# Substitutions in a minibinder against a Parcubacteria phosphoribosyltransferase

The surface covered on the target, a phosphoribosyltransferase from the Parcubacteria group, comprised its N-terminal helix, helices further along the chain and the adjoining loops. The binder had 67 residues. All structures and binding outcomes were predictions from modelled interfaces, not measurements.

Target sequence: MWEKIKNLVLDMIFPIPDLPLGLTVNNTLFCAVCRARLAENKKICHRQAPYLLGAAVNYNEAAIRQMIWQLKYRGRTGIAFLLARLLRDYLQKLNLNLKNYLIVPVPLSKERLRERGYNQAALIAKIVAEDLKMEFAENILTRIRHASPQVGAKDWTERKKNVAGCFVCPKPIKGQNILLVDDVSTSGATLNEAAKTLKAAGAKKIIGLVVAKAN

Starting binder: QKRPPSIEVEIDSFVDSNGKPFTLATFRIYDEDGEYHDFPFLFAAAPNSEKFKRRFQDILDKLRAAI

Structure prediction before any mutation:
């Protein structure tokens, strides 16, 4: 029954007709530091950044915020299929060669995993990996410190302090290209710390991939 | 205690930043053992529109035939 239903649902997913979700799936990577578009013939201004940012849409879109909120706080795990579809369409527009990339989700803390029952980044990343026939590894990063809630953080500098040193990569991953997946990037602090940890463990190229970014 | 497979639907409506209406229809499908999976569909249409009603019914009919 379930395989038949899954195949039927996939057959009913037409090419997303111009989804009026703020209507622009992005078509470039971005600098992780300044958010400049990399495909607009501008020089890459921060090549020392530990990753390049990929974001399918902007976080200011109400539909995206609502879907992410329902995925994180309402237990609507099926929304991960919609969000993974957005990422797939974005990656296709980028036209990158990802054959040698390992998909790694940003981990939740043990406490948040217990409270929520799942890692939303891992749900999205697993579907993307299946769709693109890419390798997926959930246990490459571990979150060893639950960062304080960023409610009350006044600027991006304070948010950066809140996530410092909260990831470990216990095993060397020398020479590995990484597609590092999260649901959103606001200040970039979480992706930055995760990417720095992966680089220290020997990662080669890192793309931080999110459904939505803040400007 | 076995039950026939069933479908429950939850409809959520909202508007985007341009004021355009959207509908999220989540089809929850139960098997005979009471296990379920959710299948969400996003529509660029208001929930009372003919565009939504036709597509919603087409999806529901196909799912009913599959269970």

Each mutant was made from, and compared with, the best design so far, termed the parent. The starting binder could not be placed reliably on the target.

## Strand 3 and the binder loop at position 17

The change p.Pro40Ala replaced a proline in strand 3 whose contacts were undefined. The mutant was predicted to bind about as strongly as the parent and was not kept. Restoring a backbone NH was insufficient to define a binding mode.

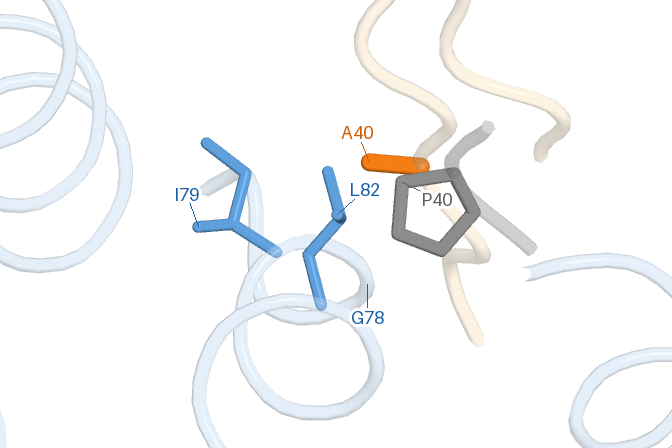
Binder p.Pro40Ala (old side chain gray, new orange) with target Gly78, Ile79 and Leu82 (blue). Dashes in these pictures mark polar contacts in a single prediction; the text goes by what most predictions agree on, which may be fewer bonds.

Next, p.Pro40Ala was paired with the loop change p.Ser17Asn, again without known prior contacts. The pair was predicted to outperform the parent and was carried forward. Ala40 lay against target Gly78 and Ile79, while Asn17 grazed target Asn60, Ala62 and Arg65. Since alanine alone had been neutral, the asparagine apparently mattered, perhaps jointly with it, although its light contacts did not explain why.

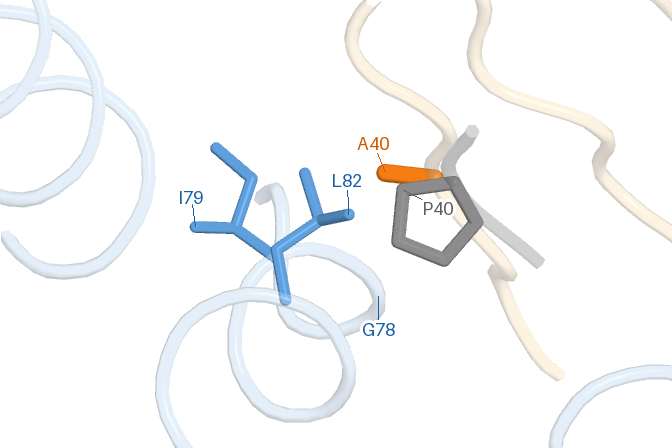
Binder p.Pro40Ala with target Gly78, Ile79 and Leu82.

## The binder's sheet and helix

The change p.Leu42Arg replaced a strand 3 leucine nestled against target Leu21, Met67 and Leu82; p.Ala66Glu accompanied it, at a helix position skimming target Met1, Lys4, Ile5 and Leu8. Predicted binding was worse than the parent's, with no reliable placement. Burying a charge among Leu42's nonpolar partners was a plausible cause, though the changes were not separated.

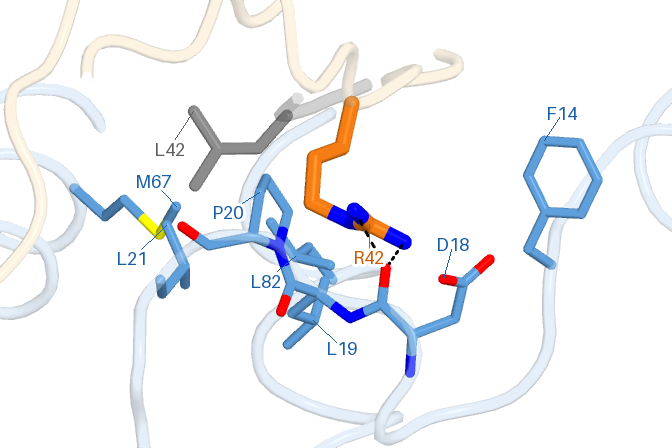
Binder p.Leu42Arg with target residues including Phe14, Leu21, Met67 and Leu82.

The mutant carrying p.Phe14Tyr and p.Arg55Ser altered a strand 1 ring resting on target Ala63 and Gln66 and a helix arginine without persistent contacts. It was expected to bind about as well as the parent, which was retained. Tyr14 kept target Gln66 and hydrogen-bonded to Gln70, but neither this nor gains elsewhere brought a net advantage.

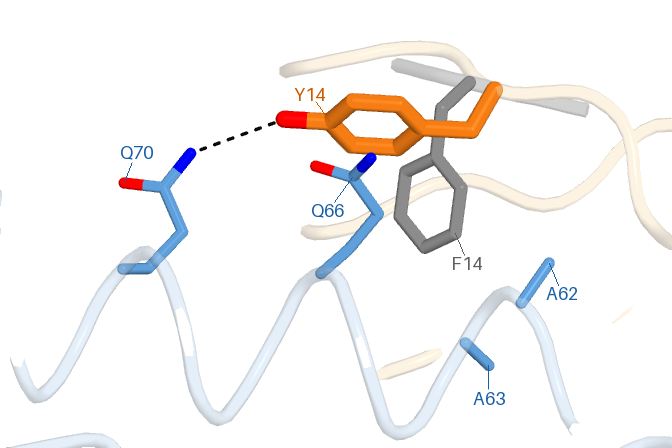
Binder p.Phe14Tyr with target Ala62, Ala63, Gln66 and Gln70.

In the helix, p.Ile59Val shortened a side chain touching target Met12. The mutant was predicted to match the parent and was not adopted. Valine still reached Met12, suggesting that the extra carbon was dispensable.

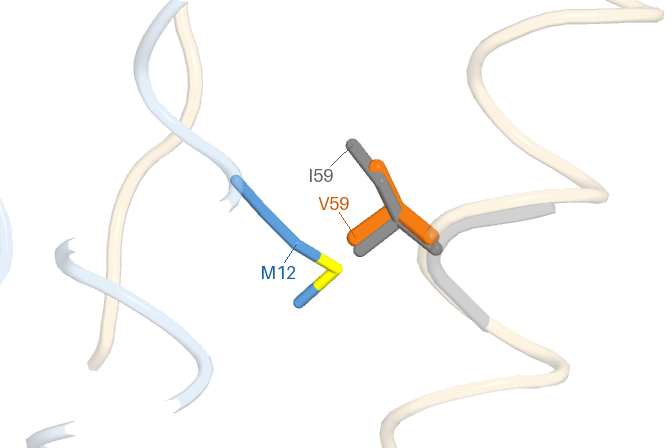
Binder p.Ile59Val with target Met12.

## Strands facing the target's N-terminal helix

The changes p.Ile29Val and p.His37Trp affected residues in strands 2 and 3 that both contacted target Trp2, with Ile29 also reaching target Ile5. Modelled binding was poorer than the parent's, and the placement became uncertain. Reduced reach from valine or crowding by tryptophan could have been responsible.

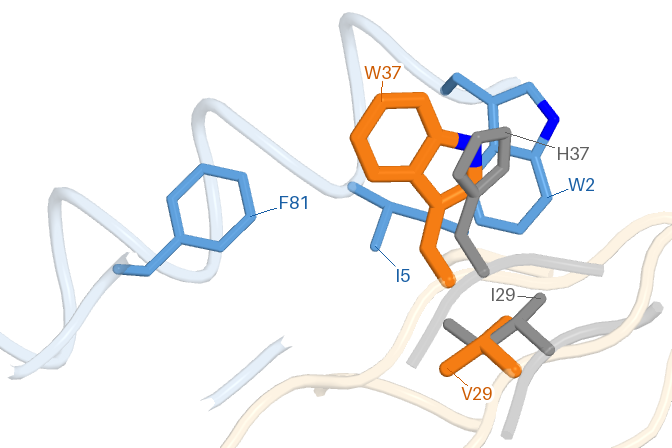
Binder p.Ile29Val and p.His37Trp with target Trp2, Ile5 and Phe81.

Another mutant combined p.Glu8Lys, p.His37Gly and p.Ala40Val. Glu8 in strand 1 had no stable partner, His37 touched target Trp2, and Ala40 met target Gly78 and Ile79. This mutant was predicted to bind more strongly and became the parent. Val40 additionally reached target Leu82, Gly37 only brushed Trp2, and Lys8 remained unengaged. Binder Phe39 gained contact with target Trp2, and binder Asn17 hydrogen-bonded to the backbone of target Asn60. Fuller nonpolar packing may have helped, but no single change could be credited.

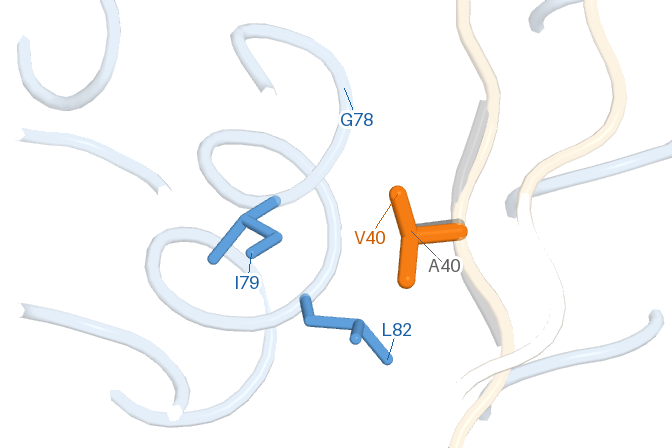
Binder p.Ala40Val with target Gly78, Ile79 and Leu82.

In strand 3, p.Phe41Met removed a ring lying on target Val9, Met12 and Ile13. The mutant was computed to underperform the parent. Methionine missed Val9, and binder Phe39 lost target Trp2 and Lys6. The broad, rigid ring likely filled this patch and supported its neighbour better than a flexible chain.

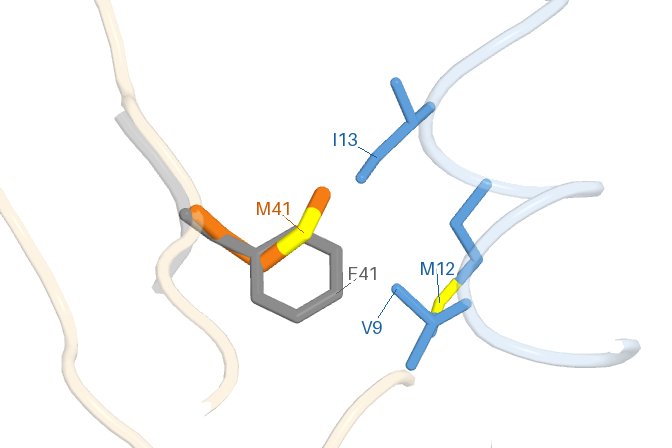
Binder p.Phe41Met with target Val9, Met12 and Ile13.

## Around target Pro20 and Gln66

The changes p.Asn17Trp, p.Phe22Trp and p.Ile29Tyr were made together. Asn17 had bonded to the backbone of target Asn60; in strand 2, Phe22 had touched target Leu21, Ala63 and Gln66, and Ile29 target Trp2 and Ile5. Expected binding was far worse than the parent's, with no dependable placement. The bulkier rings may not have fitted, and the asparagine's amide was gone.

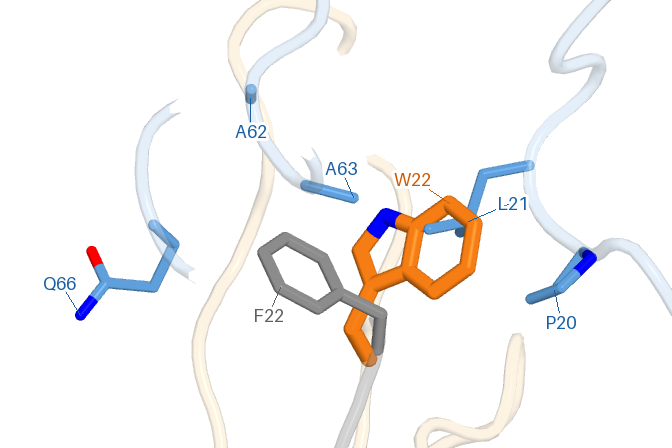
Binder p.Phe22Trp, laid onto the parent's pose, with target Pro20, Leu21, Ala62, Ala63 and Gln66.

The loop change p.Ala44Glu replaced an alanine sitting against target Pro20. The mutant was predicted to bind far less strongly and lacked a defined binding mode. A close nonpolar contact suited to a methyl group presumably could not accommodate a longer, charged side chain.

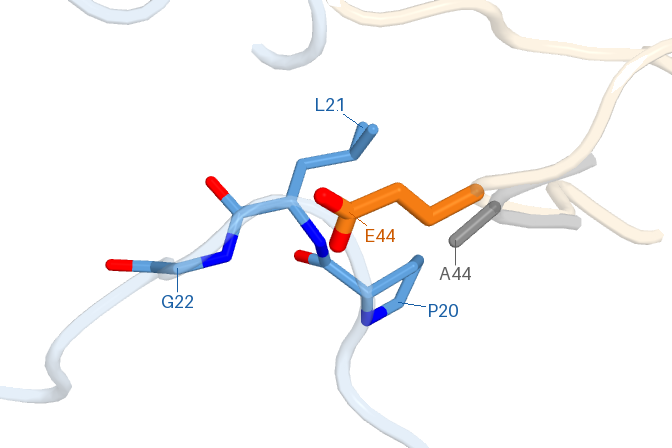
Binder p.Ala44Glu, laid onto the parent's pose, with target Pro20, Leu21 and Gly22.

## The sheet beside target Arg76 and Gly78

In strand 2, p.Thr26Phe replaced a threonine in marginal contact with target Arg76. The mutant was predicted to outperform the parent and succeeded it. Phe26 lay against target Gln70 and Arg76, although binder Leu42 lost target Pro20. The ring likely bridged a gap, covering the hydrocarbon portions of these long polar side chains.

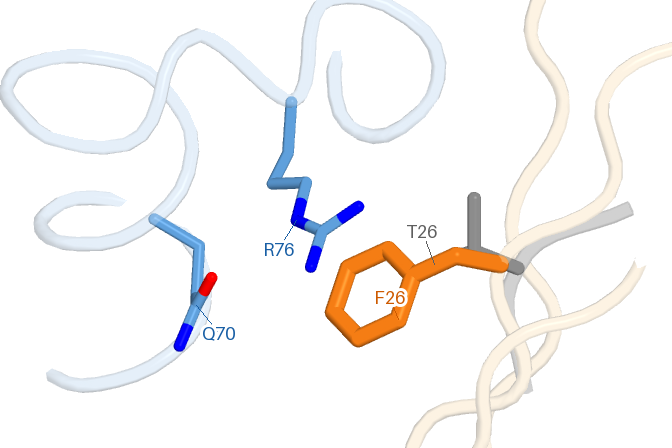
Binder p.Thr26Phe with target Gln70 and Arg76.

The reversion p.Val40Ala, at the contact with target Gly78, Ile79 and Leu82, was combined with p.Ala45Gln at an unengaged loop position. Predicted binding was far better than the parent's, and both changes were kept. Ala40 retained these partners and formed a backbone-to-backbone hydrogen bond with Gly78, whereas Gln45 only grazed target Asp18. Binder Asp12 gained a salt bridge to target Arg76, and binder Leu24 reached target Met67. Alanine may have let the sheet settle closer in this background, but valine had also appeared in an improved mutant, and neither change was isolated.

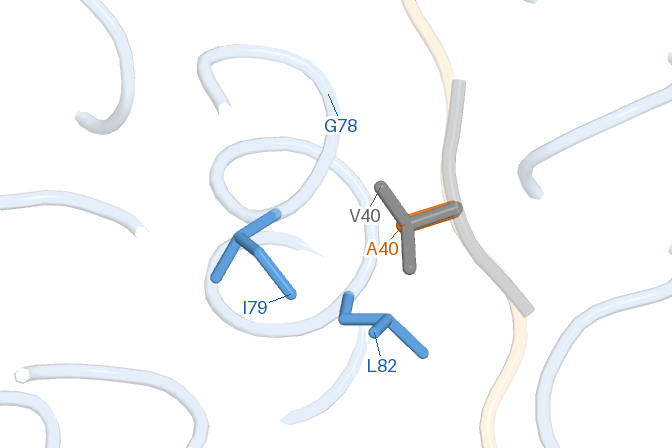
Binder p.Val40Ala with target Gly78, Ile79 and Leu82.

The adjacent changes p.Phe39Tyr and p.Ala40Pro altered a ring surrounded by target Trp2, Ile5, Lys6, Val9 and Phe81, and the alanine bonded to target Gly78. This mutant was expected to bind much more weakly. Tyr39 kept only Ile5 and Val9; Pro40 preserved the packing but lost the hydrogen bond, and binder Asp12 lost its salt bridge. Proline's missing NH and a hydroxyl in a largely nonpolar pocket were both plausible causes.

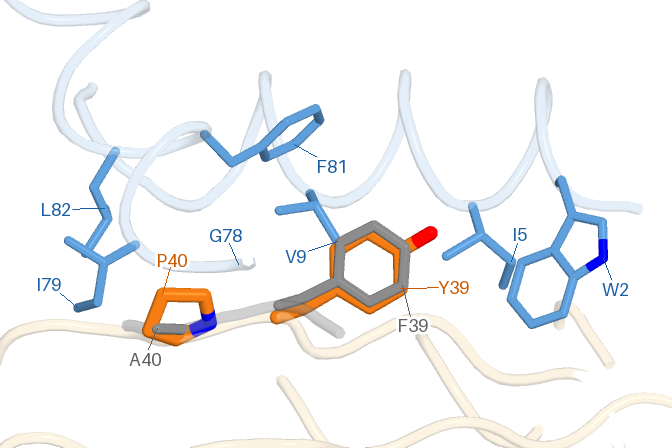
Binder p.Phe39Tyr and p.Ala40Pro with target residues including Trp2, Ile5, Val9, Gly78 and Phe81.

The changes p.Asp12Asn and p.Phe39Leu replaced the strand 1 aspartate paired with target Arg76 and the same enclosed ring. The mutant was computed to fall far short of the parent. Asn12 scarcely reached Arg76, Leu39 retained only target Val9 and Phe81, and neighbouring strand 3 contacts thinned. Losing charge pairing and aromatic bulk may both have contributed.

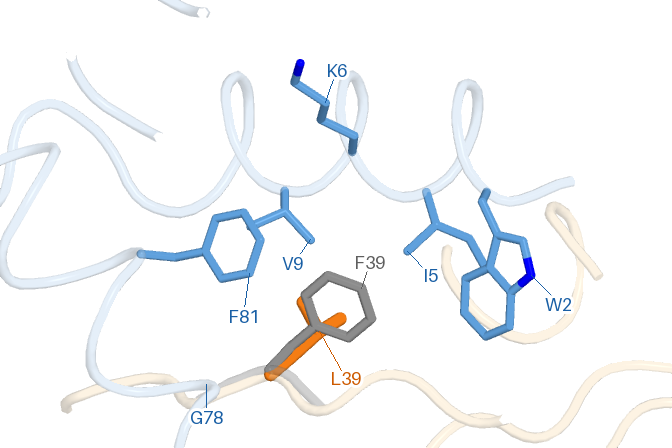
Binder p.Phe39Leu with target Trp2, Ile5, Lys6, Val9, Gly78 and Phe81.

The combination p.Phe14Tyr, p.Asp31Val and p.Asp38Arg spanned the sheet. Phe14 had rested on target Gln66, while Asp31 and Asp38 had hydrogen-bonded to target Trp2 and Thr77, respectively. Modelled binding was far worse than the parent's. Tyr14 again bonded to target Gln70, Val31 had no lasting contact, and Arg38 bonded to the backbone of target Gly75. Binder Ala40 lost packing against target Gly78 and Leu82. Because tyrosine had been tolerated earlier, the aspartate replacements were the likelier causes.

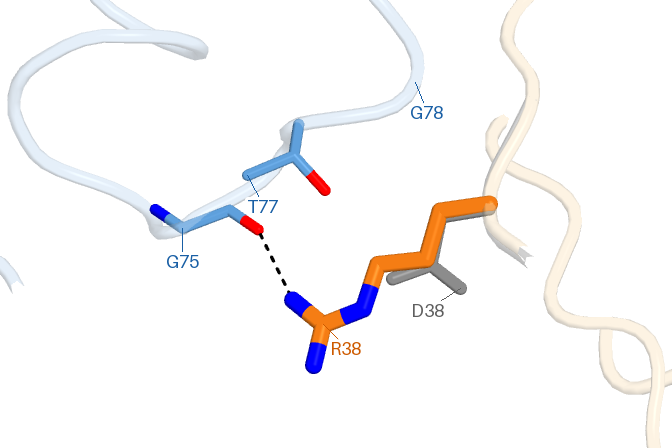
Binder p.Asp38Arg with target Gly75, Thr77 and Gly78.

## The whole interface

The best design carried p.Glu8Lys, p.Ser17Asn, p.Thr26Phe, p.His37Gly, p.Pro40Ala and p.Ala45Gln. Its interface was modelled with confidence, and its predicted binding far exceeded that of the starting binder.

Final binder: QKRPPSIKVEIDSFVDNNGKPFTLAFFRIYDEDGEYGDFAFLFAQAPNSEKFKRRFQDILDKLRAAI

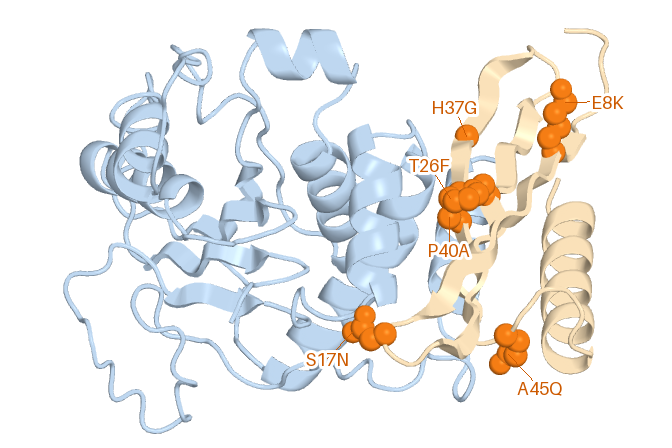
The final complex, with the target pale blue, the binder pale orange and side chains differing from the start as orange spheres.

The predictions favoured a nonpolar stretch of binder strand 3: Phe39 and Phe41 against the target's N-terminal helix and adjoining loop, Leu42 against target Met67 and Leu82, and Ala40 with its backbone free to bond to target Gly78. Around this core they favoured binder Phe26 over target Gln70 and Arg76, a small Ala44, and the polar binder residues Asp12, Asn17, Asp31 and Asp38 facing target Arg76, Asn60, Trp2 and Thr77, respectively. They disfavoured methionine at binder position 41 and glutamate at 44. Less certainly, because the changes came in combination, they disfavoured arginine at 42, proline at 40, bulkier rings at 17, 22, 29 and 37, and replacement of Phe39 or the interface aspartates.